The target was a type II toxin-antitoxin system HicA family toxin from Helicobacter winghamensis: MQRVSKKAIRNLCESLKLDFIENKAFLKRGGQFIVYKEPQGRMPQYKDALFLSNSLKSIFYFLEAKLKEKLRKETQKEADLYVKQYLQKRAEAKERQKAFKQSKNYQPSFIF

The starting design was a 65-residue helical minibinder: MTRAEEKALEIGRRLVRALKNGEPAESEDALIREGEGELSPEEREEMRAQVDFQWAWYERKRARQ

Modelled complex:
């Protein structure tokens, strides 16, 4: 990777539901390039910045790391869902077997 | 919360109201000048950094409308 474009950074931000702004006023405040997540129901503030840098490469690497983590979590979530569904299916089969055994042993010996 | 943060958040609330009402806000320079009069040079720098962030957010929101 030789050169990082702002377009690539904006595309990564869109995929991650993050925002990217550029402001030279922040040059001595951690960096002129800023990634943040827009908060719900309030005005975004400087404290909402997730990463600041004067380097577009650093911004890209931060976003790339976030994307990799998001994909890893999604893969884990899918695996966890599969296990949960398997355990539920197994539990349902056990309940059907239990109900079947009860119906075979059921004797309606009502006195009346 | 610092005096600079309080002034910047007041400006931010004006920007949110302008977006909700569909009305143009005052210019960034006018809003900064209105808020900075009582602040020290260091506090003005802090306030401007926050307002610059809020203004970039505001303009992005307007452009998507």

The site on the target drew on helices (Arg10, Ala25, Phe26, Tyr46), strands (Asp19 through Glu22, Ile34, Tyr36) and loops (Asn23, Arg29, Glu38, Met43, Pro44, Gln45), mixing hydrophobic side chains with polar and charged ones. Every structure described here, and every gain, loss or tie, was computed rather than measured.

Step 1 made the edit A49T in the starting design, and the predicted interaction benefited greatly. With Ala49 in helix 3, the binder had no reliable placement on the target. Thr49 rested against the target's Phe26 and Tyr46 and hydrogen-bonded to its Arg29. Threonine offers both a methyl group and a hydroxyl, which plausibly suited a spot where aromatic rings meet an arginine. This variant became the running best.

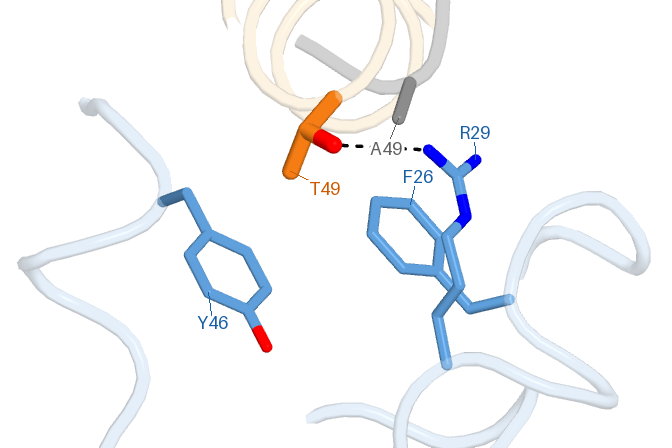
A49T is shown with the old side chain in gray, the new one in orange, and the target's Phe26, Arg29 and Tyr46 in blue. The close-ups each come from a single predicted structure, whose polar contacts are dashed; the text counts only contacts that most of the models share.

Step 2 compared K61F with the running best, and its predicted binding was judged far worse. Lys61 in helix 3 had formed a salt bridge with the target's Glu38, whereas the variant could not be placed with confidence. A bulky, hydrophobic ring may have been a poor match for this polar neighborhood. The edit was dropped.

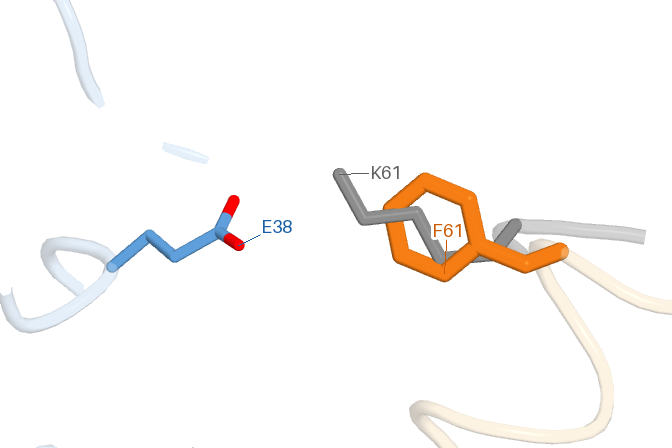
K61F is shown with the target's Glu38.

Step 3 combined L9F, F53Y and K61R, which were expected to weaken binding greatly. The binder's Leu9, in helix 1, had only grazed the target's Met43 and Gln45, and its Lys61 had paired with Glu38. Phe53, in helix 3, had nestled among the target's Ile21, Ile34, Tyr36, Pro44, Gln45 and Tyr46. The variant had no dependable placement and was discarded. Burying a tyrosine hydroxyl can be costly, but no edit could be singled out.

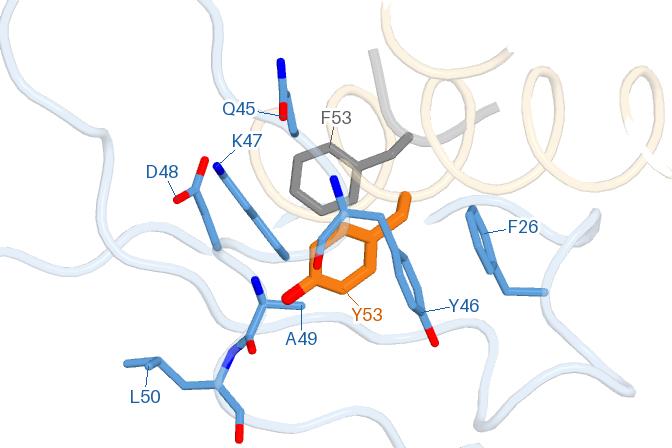
F53Y is overlaid on the earlier design's pose, near target residues including Phe26, Gln45 and Tyr46.

Step 4 tried L9F, T49R and F53T, and the takeaway was that predicted binding deteriorated sharply. No clear binding arrangement remained. Besides enlarging the binder's peripheral Leu9, the edits put a positive charge where Thr49 had met the target's Arg29 and removed the ring of Phe53. Either repulsion or lost packing could have contributed, and the set was rejected.

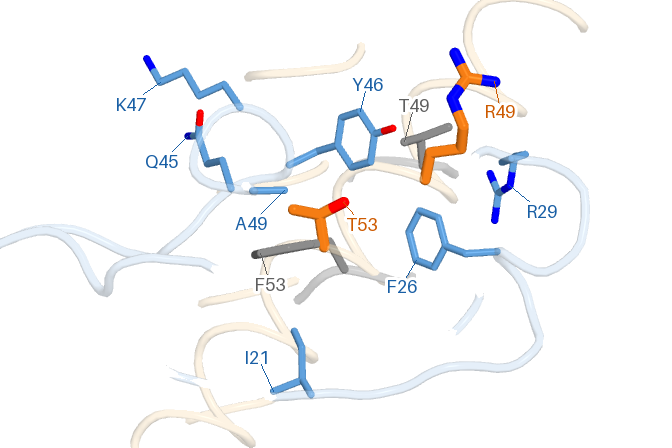
F53T and T49R are overlaid on the earlier pose, near target residues including Ile21, Phe26, Arg29 and Tyr46.

In step 5, T2S in the binder was expected to leave affinity about the same. Neither threonine nor serine at this loop position kept steady contact with the target. Elsewhere, the binder's Gln54 gained a hydrogen bond to the target's Gln45, without evident benefit. The running best kept Thr2.

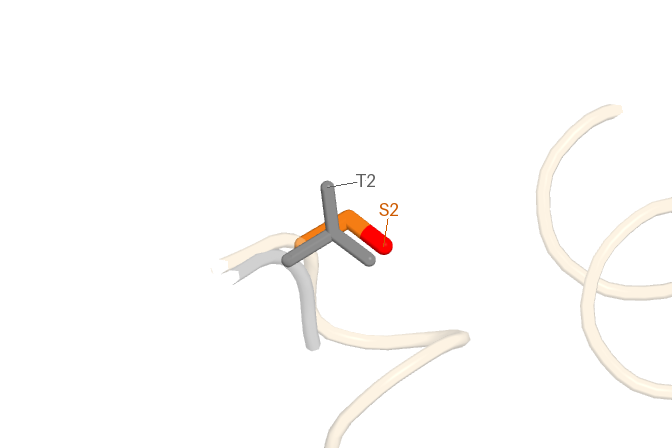
T2S is shown, with no target residue close enough to draw.

Step 6 introduced R48L, F53Y and R60I, and the modelled interaction suffered badly. In helix 3, Arg48 had brushed the target's Arg29, Phe53 had occupied the hydrophobic patch, and Arg60 had lain against the target's Ile21 and like-charged Arg10. The variant lacked a trustworthy placement and was set aside. It shared F53Y with step 3, which cast suspicion on tyrosine without isolating it.

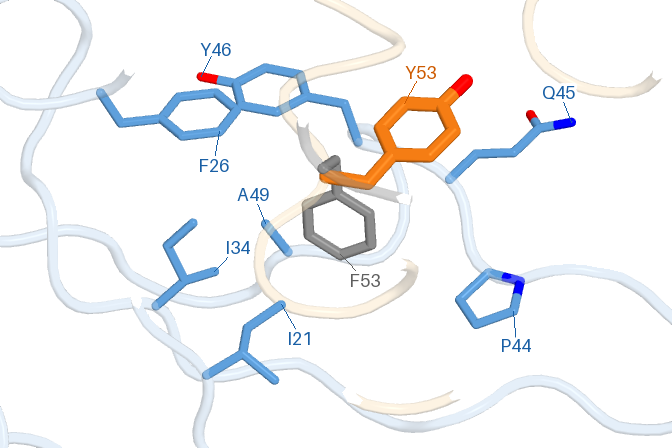
F53Y is overlaid on the earlier pose, near target residues including Ile21, Ile34, Pro44 and Tyr46.

Step 7 weighed T49F against the running best, and its computed binding was far worse. The binder lost the hydroxyl that had bonded to the target's Arg29, along with any clear placement. Although the target's Phe26 and Tyr46 are aromatic, the space beside them apparently favored a compact, partly polar residue over another ring. Thr49 stayed.

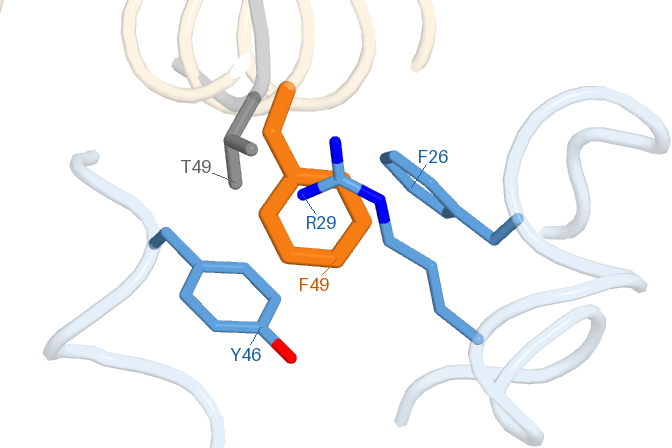
T49F is shown with the target's Phe26, Arg29 and Tyr46.

Step 8 brought L9M, Q50T and F53M, together expected to weaken binding severely. Gln50 in helix 3 had leaned on the target's Tyr46 and hydrogen-bonded to its backbone. Threonine may have been too short for that bond, and flexible methionine may have substituted poorly for the flat ring of Phe53. With the binder's Leu9 also changed and no reliable complex to inspect, the cause stayed open. None was kept.

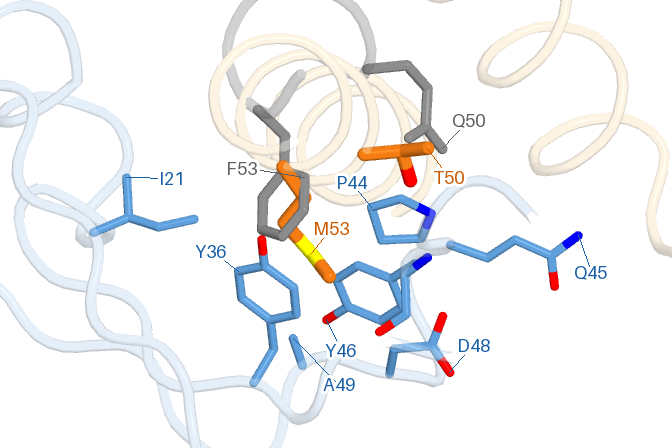
F53M and Q50T are shown with target residues including Ile21, Tyr36, Pro44, Gln45 and Tyr46.

In step 9, D52N was expected to raise affinity for the target. Asp52 in helix 3 had made a backbone hydrogen bond to the target's Asn23, sat against Ala25 and Phe26, and formed a salt bridge with Arg29. Asparagine, similar in shape but neutral, kept all but the salt bridge. Meanwhile the binder's Trp57 settled against the target's Tyr36, its Arg60 paired with the target's Asp19, and its Thr49 came away from Phe26. The gain may have come from this wider adjustment. D52N joined A49T in the running best.

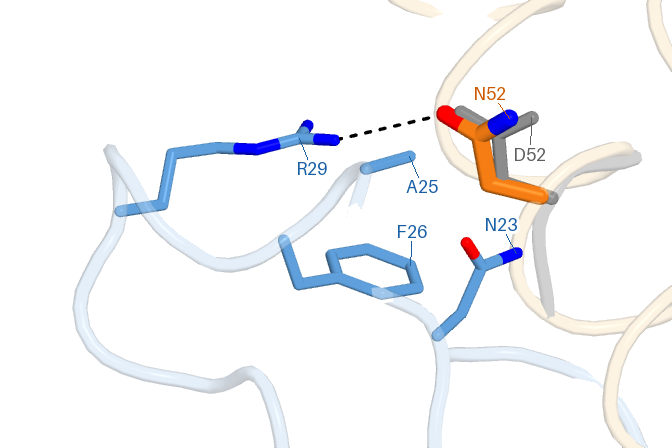
D52N is shown with the target's Asn23, Ala25, Phe26 and Arg29.

Step 10 made L9V, Q50M and F53E, and the predicted interaction suffered heavily. The binder's Leu9 had only skimmed the target's Gln45, but Gln50 and Phe53 had been well engaged. Methionine lacks glutamine's hydrogen-bonding amide, and glutamate brought a charge to a largely hydrophobic patch. Either might explain why the variant found no convincing placement. It was discarded.

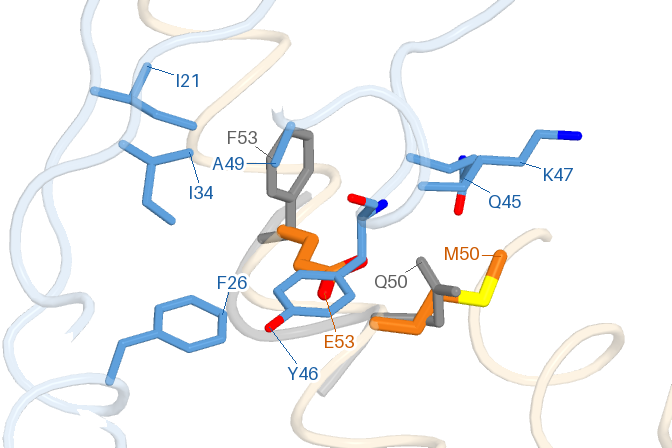
F53E and Q50M are overlaid on the earlier pose, near target residues including Ile21, Ile34, Gln45 and Tyr46.

Step 11 set L15K, Q50M and R60K against the running best, and modelled binding was judged far worse. Leu15 in helix 1 had touched the target's Met43, Gln50 had held the backbone of the target's Tyr46, and Arg60 had bridged to its Asp19. The edits charged a hydrophobic contact, removed an amide and shortened a basic side chain. No reliable complex emerged to separate those effects, and the running best stood.

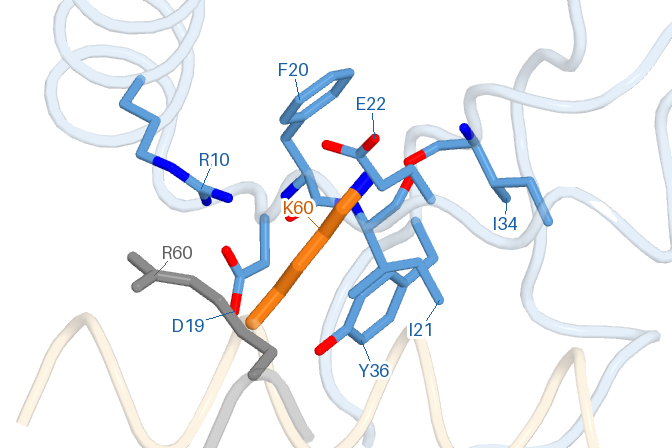
R60K is overlaid on the earlier pose, near target residues including Arg10, Asp19 and Ile21.

In step 12, R60D was expected to weaken binding greatly. The binder's Arg60 had been close to the target's like-charged Arg10, and Asp60 turned that into a salt bridge while still touching Ile21. However, the bridge to Asp19 disappeared, the binder's Arg64 now approached Arg10, and its Glu28 lost a hydrogen bond to the target's Asn23. New packing of the binder's Leu9 on Gln45 and Ala56 on Asn23 did not compensate. Relieving one repulsion seemed to cost more than it returned, so Arg60 stayed.

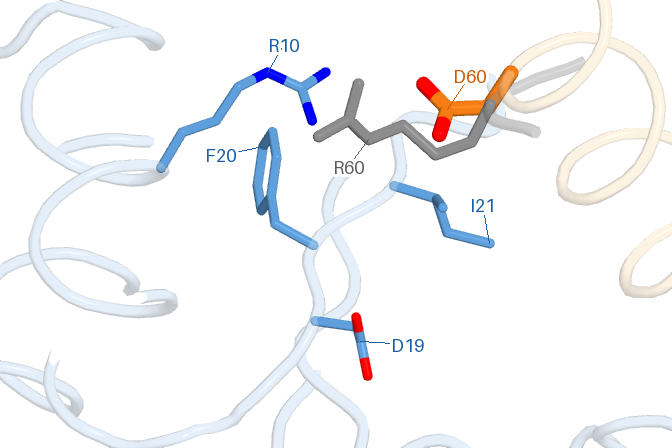
R60D is shown with the target's Arg10, Asp19, Phe20 and Ile21.

Step 13 joined F53T, Q54R and R60D, and predicted binding deteriorated steeply. Gln54 in helix 3 had contacted the target's Met43 and Gln45, hydrogen-bonding to the latter. The variant replaced it, gave up the Phe53 ring and the positive charge of Arg60, and had no settled position. R60D had already done badly alone, so this rejected set said little about the other edits.

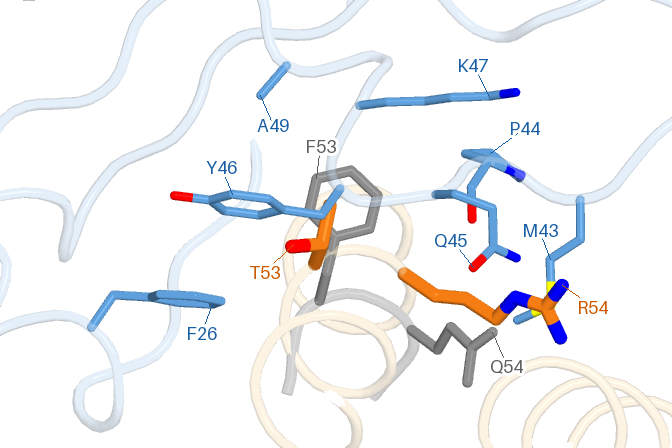
F53T and Q54R are overlaid on the earlier pose, near target residues including Met43, Pro44, Gln45 and Tyr46.

In step 14, E45D, Q54A and A56L were expected to lower affinity substantially. Along helix 3, Glu45 had paired with the target's Arg29, Gln54 had bonded to its Gln45, and Ala56 had fitted against its Ile21. A shorter acid might have fallen short of Arg29, or leucine might have crowded Ile21, but the placement was too uncertain to tell. The edits were dropped.

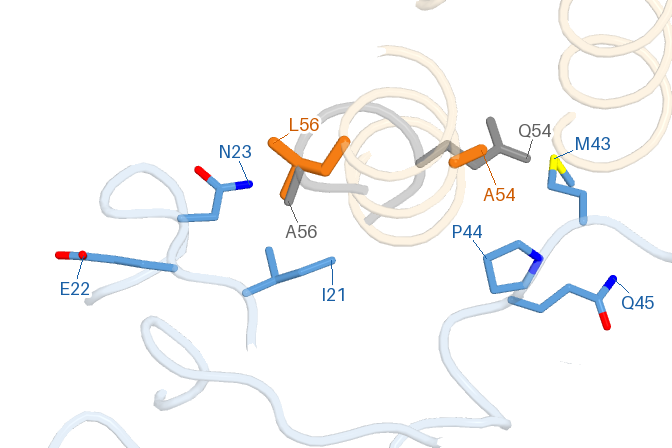
A56L and Q54A are shown with target residues including Ile21, Asn23, Met43 and Gln45.

Step 15 made E28R, and the computed interaction suffered greatly. Glu28 in helix 2 had hydrogen-bonded to the target's Asn23, while the variant had no clear placement. Glutamate accepts hydrogen bonds, whereas arginine's longer, positive side chain donates them, so it probably could not fill the same role. Glu28 was retained.

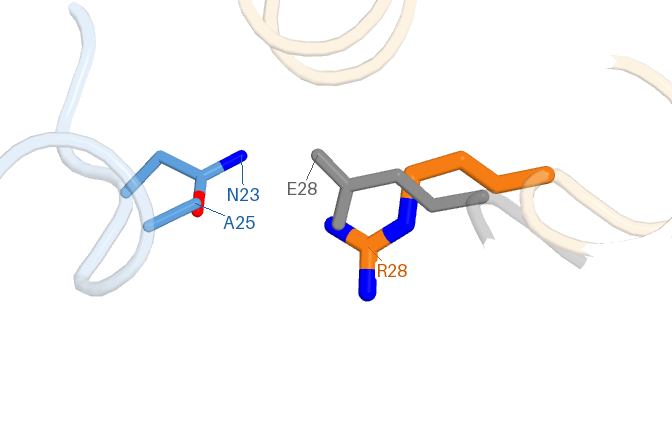
E28R is shown with the target's Asn23 and Ala25.

Step 16 compared G35A with the running best, and its predicted binding was far worse. Gly35 in helix 2 had made no lasting contact with the target, yet the alanine variant could not be positioned reliably. The contacts did not explain this result, and glycine stayed.

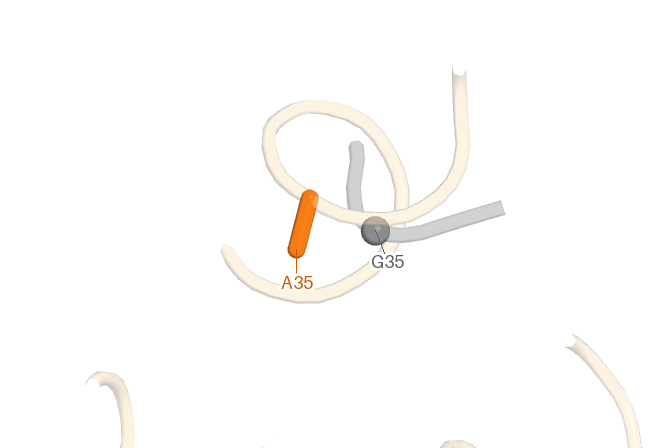
G35A is shown, with no target residue near enough to draw.

In step 17, E23D was expected to weaken binding severely. The binder's Glu23 lay in a loop without a steady partner on the target, and aspartate preserved its charge. Even so, the complex became uncertain, again for no reason visible in the contacts. The edit was not kept.

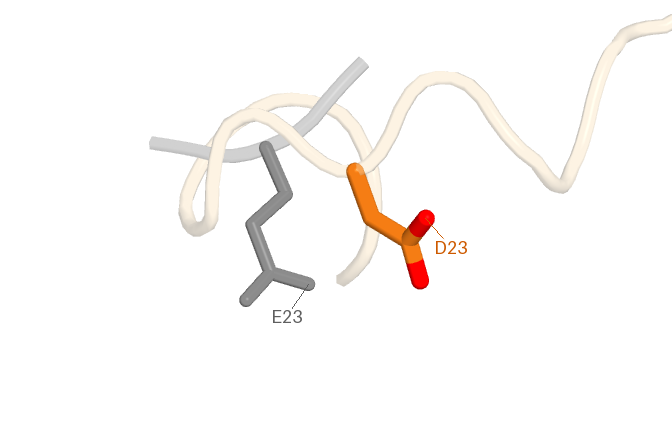
E23D is overlaid on the earlier pose, with no target residue near enough to draw.

Step 18 combined Q54S, K61Q and R62K, and the takeaway was that predicted binding improved. In helix 3, Ser54 gave up the hydrogen bond to the target's Gln45 and only brushed Met43 and Pro44. Gln61 lost the salt bridge to the target's Glu38 and lightly touched Asp19 and Tyr36. Binder position 62 had no steady contact before or after. These sparser contacts did not explain the gain, and no single edit could claim it. The Glu38 bridge was evidently dispensable here, suggesting that the trouble with K61F lay in the phenylalanine itself. All three edits entered the running best.

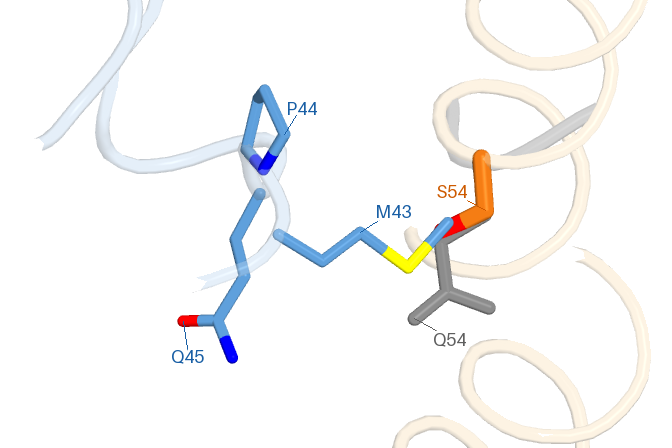
Q54S is shown with the target's Met43, Pro44 and Gln45.

In step 19, Q50E was expected to lower affinity sharply. The binder's Gln50 had rested on the target's Gln45 and bonded to the backbone of Tyr46. Glu50 also bonded to that backbone, but rested on Tyr46 instead. So small a shift did not account for the loss, though drawing a charged group away from water may have been costly. Gln50 stayed.

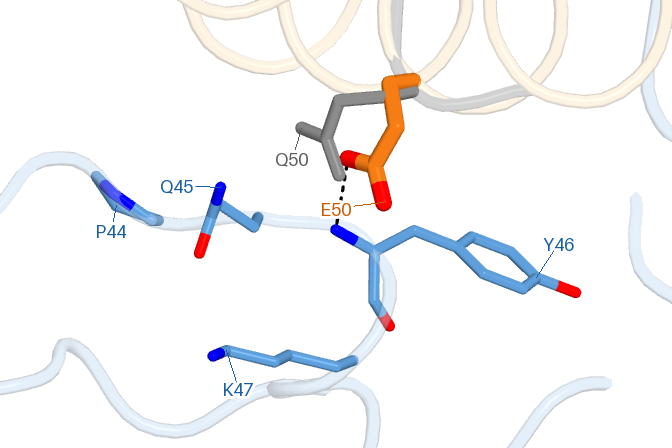
Q50E is shown with the target's Pro44, Gln45, Tyr46 and Lys47.

The overall best design came from step 18, carried A49T, D52N, Q54S, K61Q and R62K, and was predicted to bind far better than the start: MTRAEEKALEIGRRLVRALKNGEPAESEDALIREGEGELSPEEREEMRTQVNFSWAWYERQKARQ

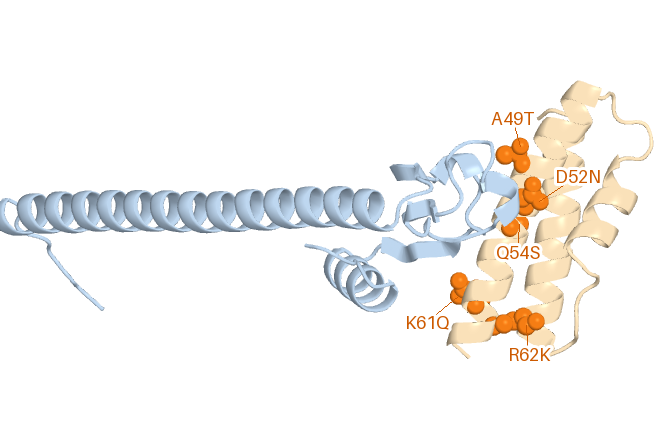
The final complex is shown with the target in pale blue, the binder in pale orange, and the side chains that differ from the start as orange spheres.

The predictions favored an interface carried mainly by helix 3. At its center, Phe53 lay in the target's patch around Ile21, Ile34, Tyr36 and Tyr46, flanked by small Ala56 against Ile21 and aromatic Trp57 against Tyr36, Met43 and Pro44. Every replacement of Phe53 fared badly, though always alongside other edits. Single edits gave firmer support to a compact, hydroxyl-bearing threonine at binder position 49, neutral amides at 50 and 52, arginine at 60 reaching the target's Asp19, and glutamate at 28 facing its Asn23. Around these, the binder's Glu45 and Arg64 paired with the target's Arg29 and Asp19, respectively, and its Val16 covered Met43. Binder positions 54 and 61 accepted neutral, polar side chains.

The predictions disfavored phenylalanine at binder positions 49 and 61, an acid at 50 or 60, and arginine at 28. They also argued for leaving the binder's Gly35 and Glu23 alone, since even conservative edits there were costly despite the absence of steady contact with the target.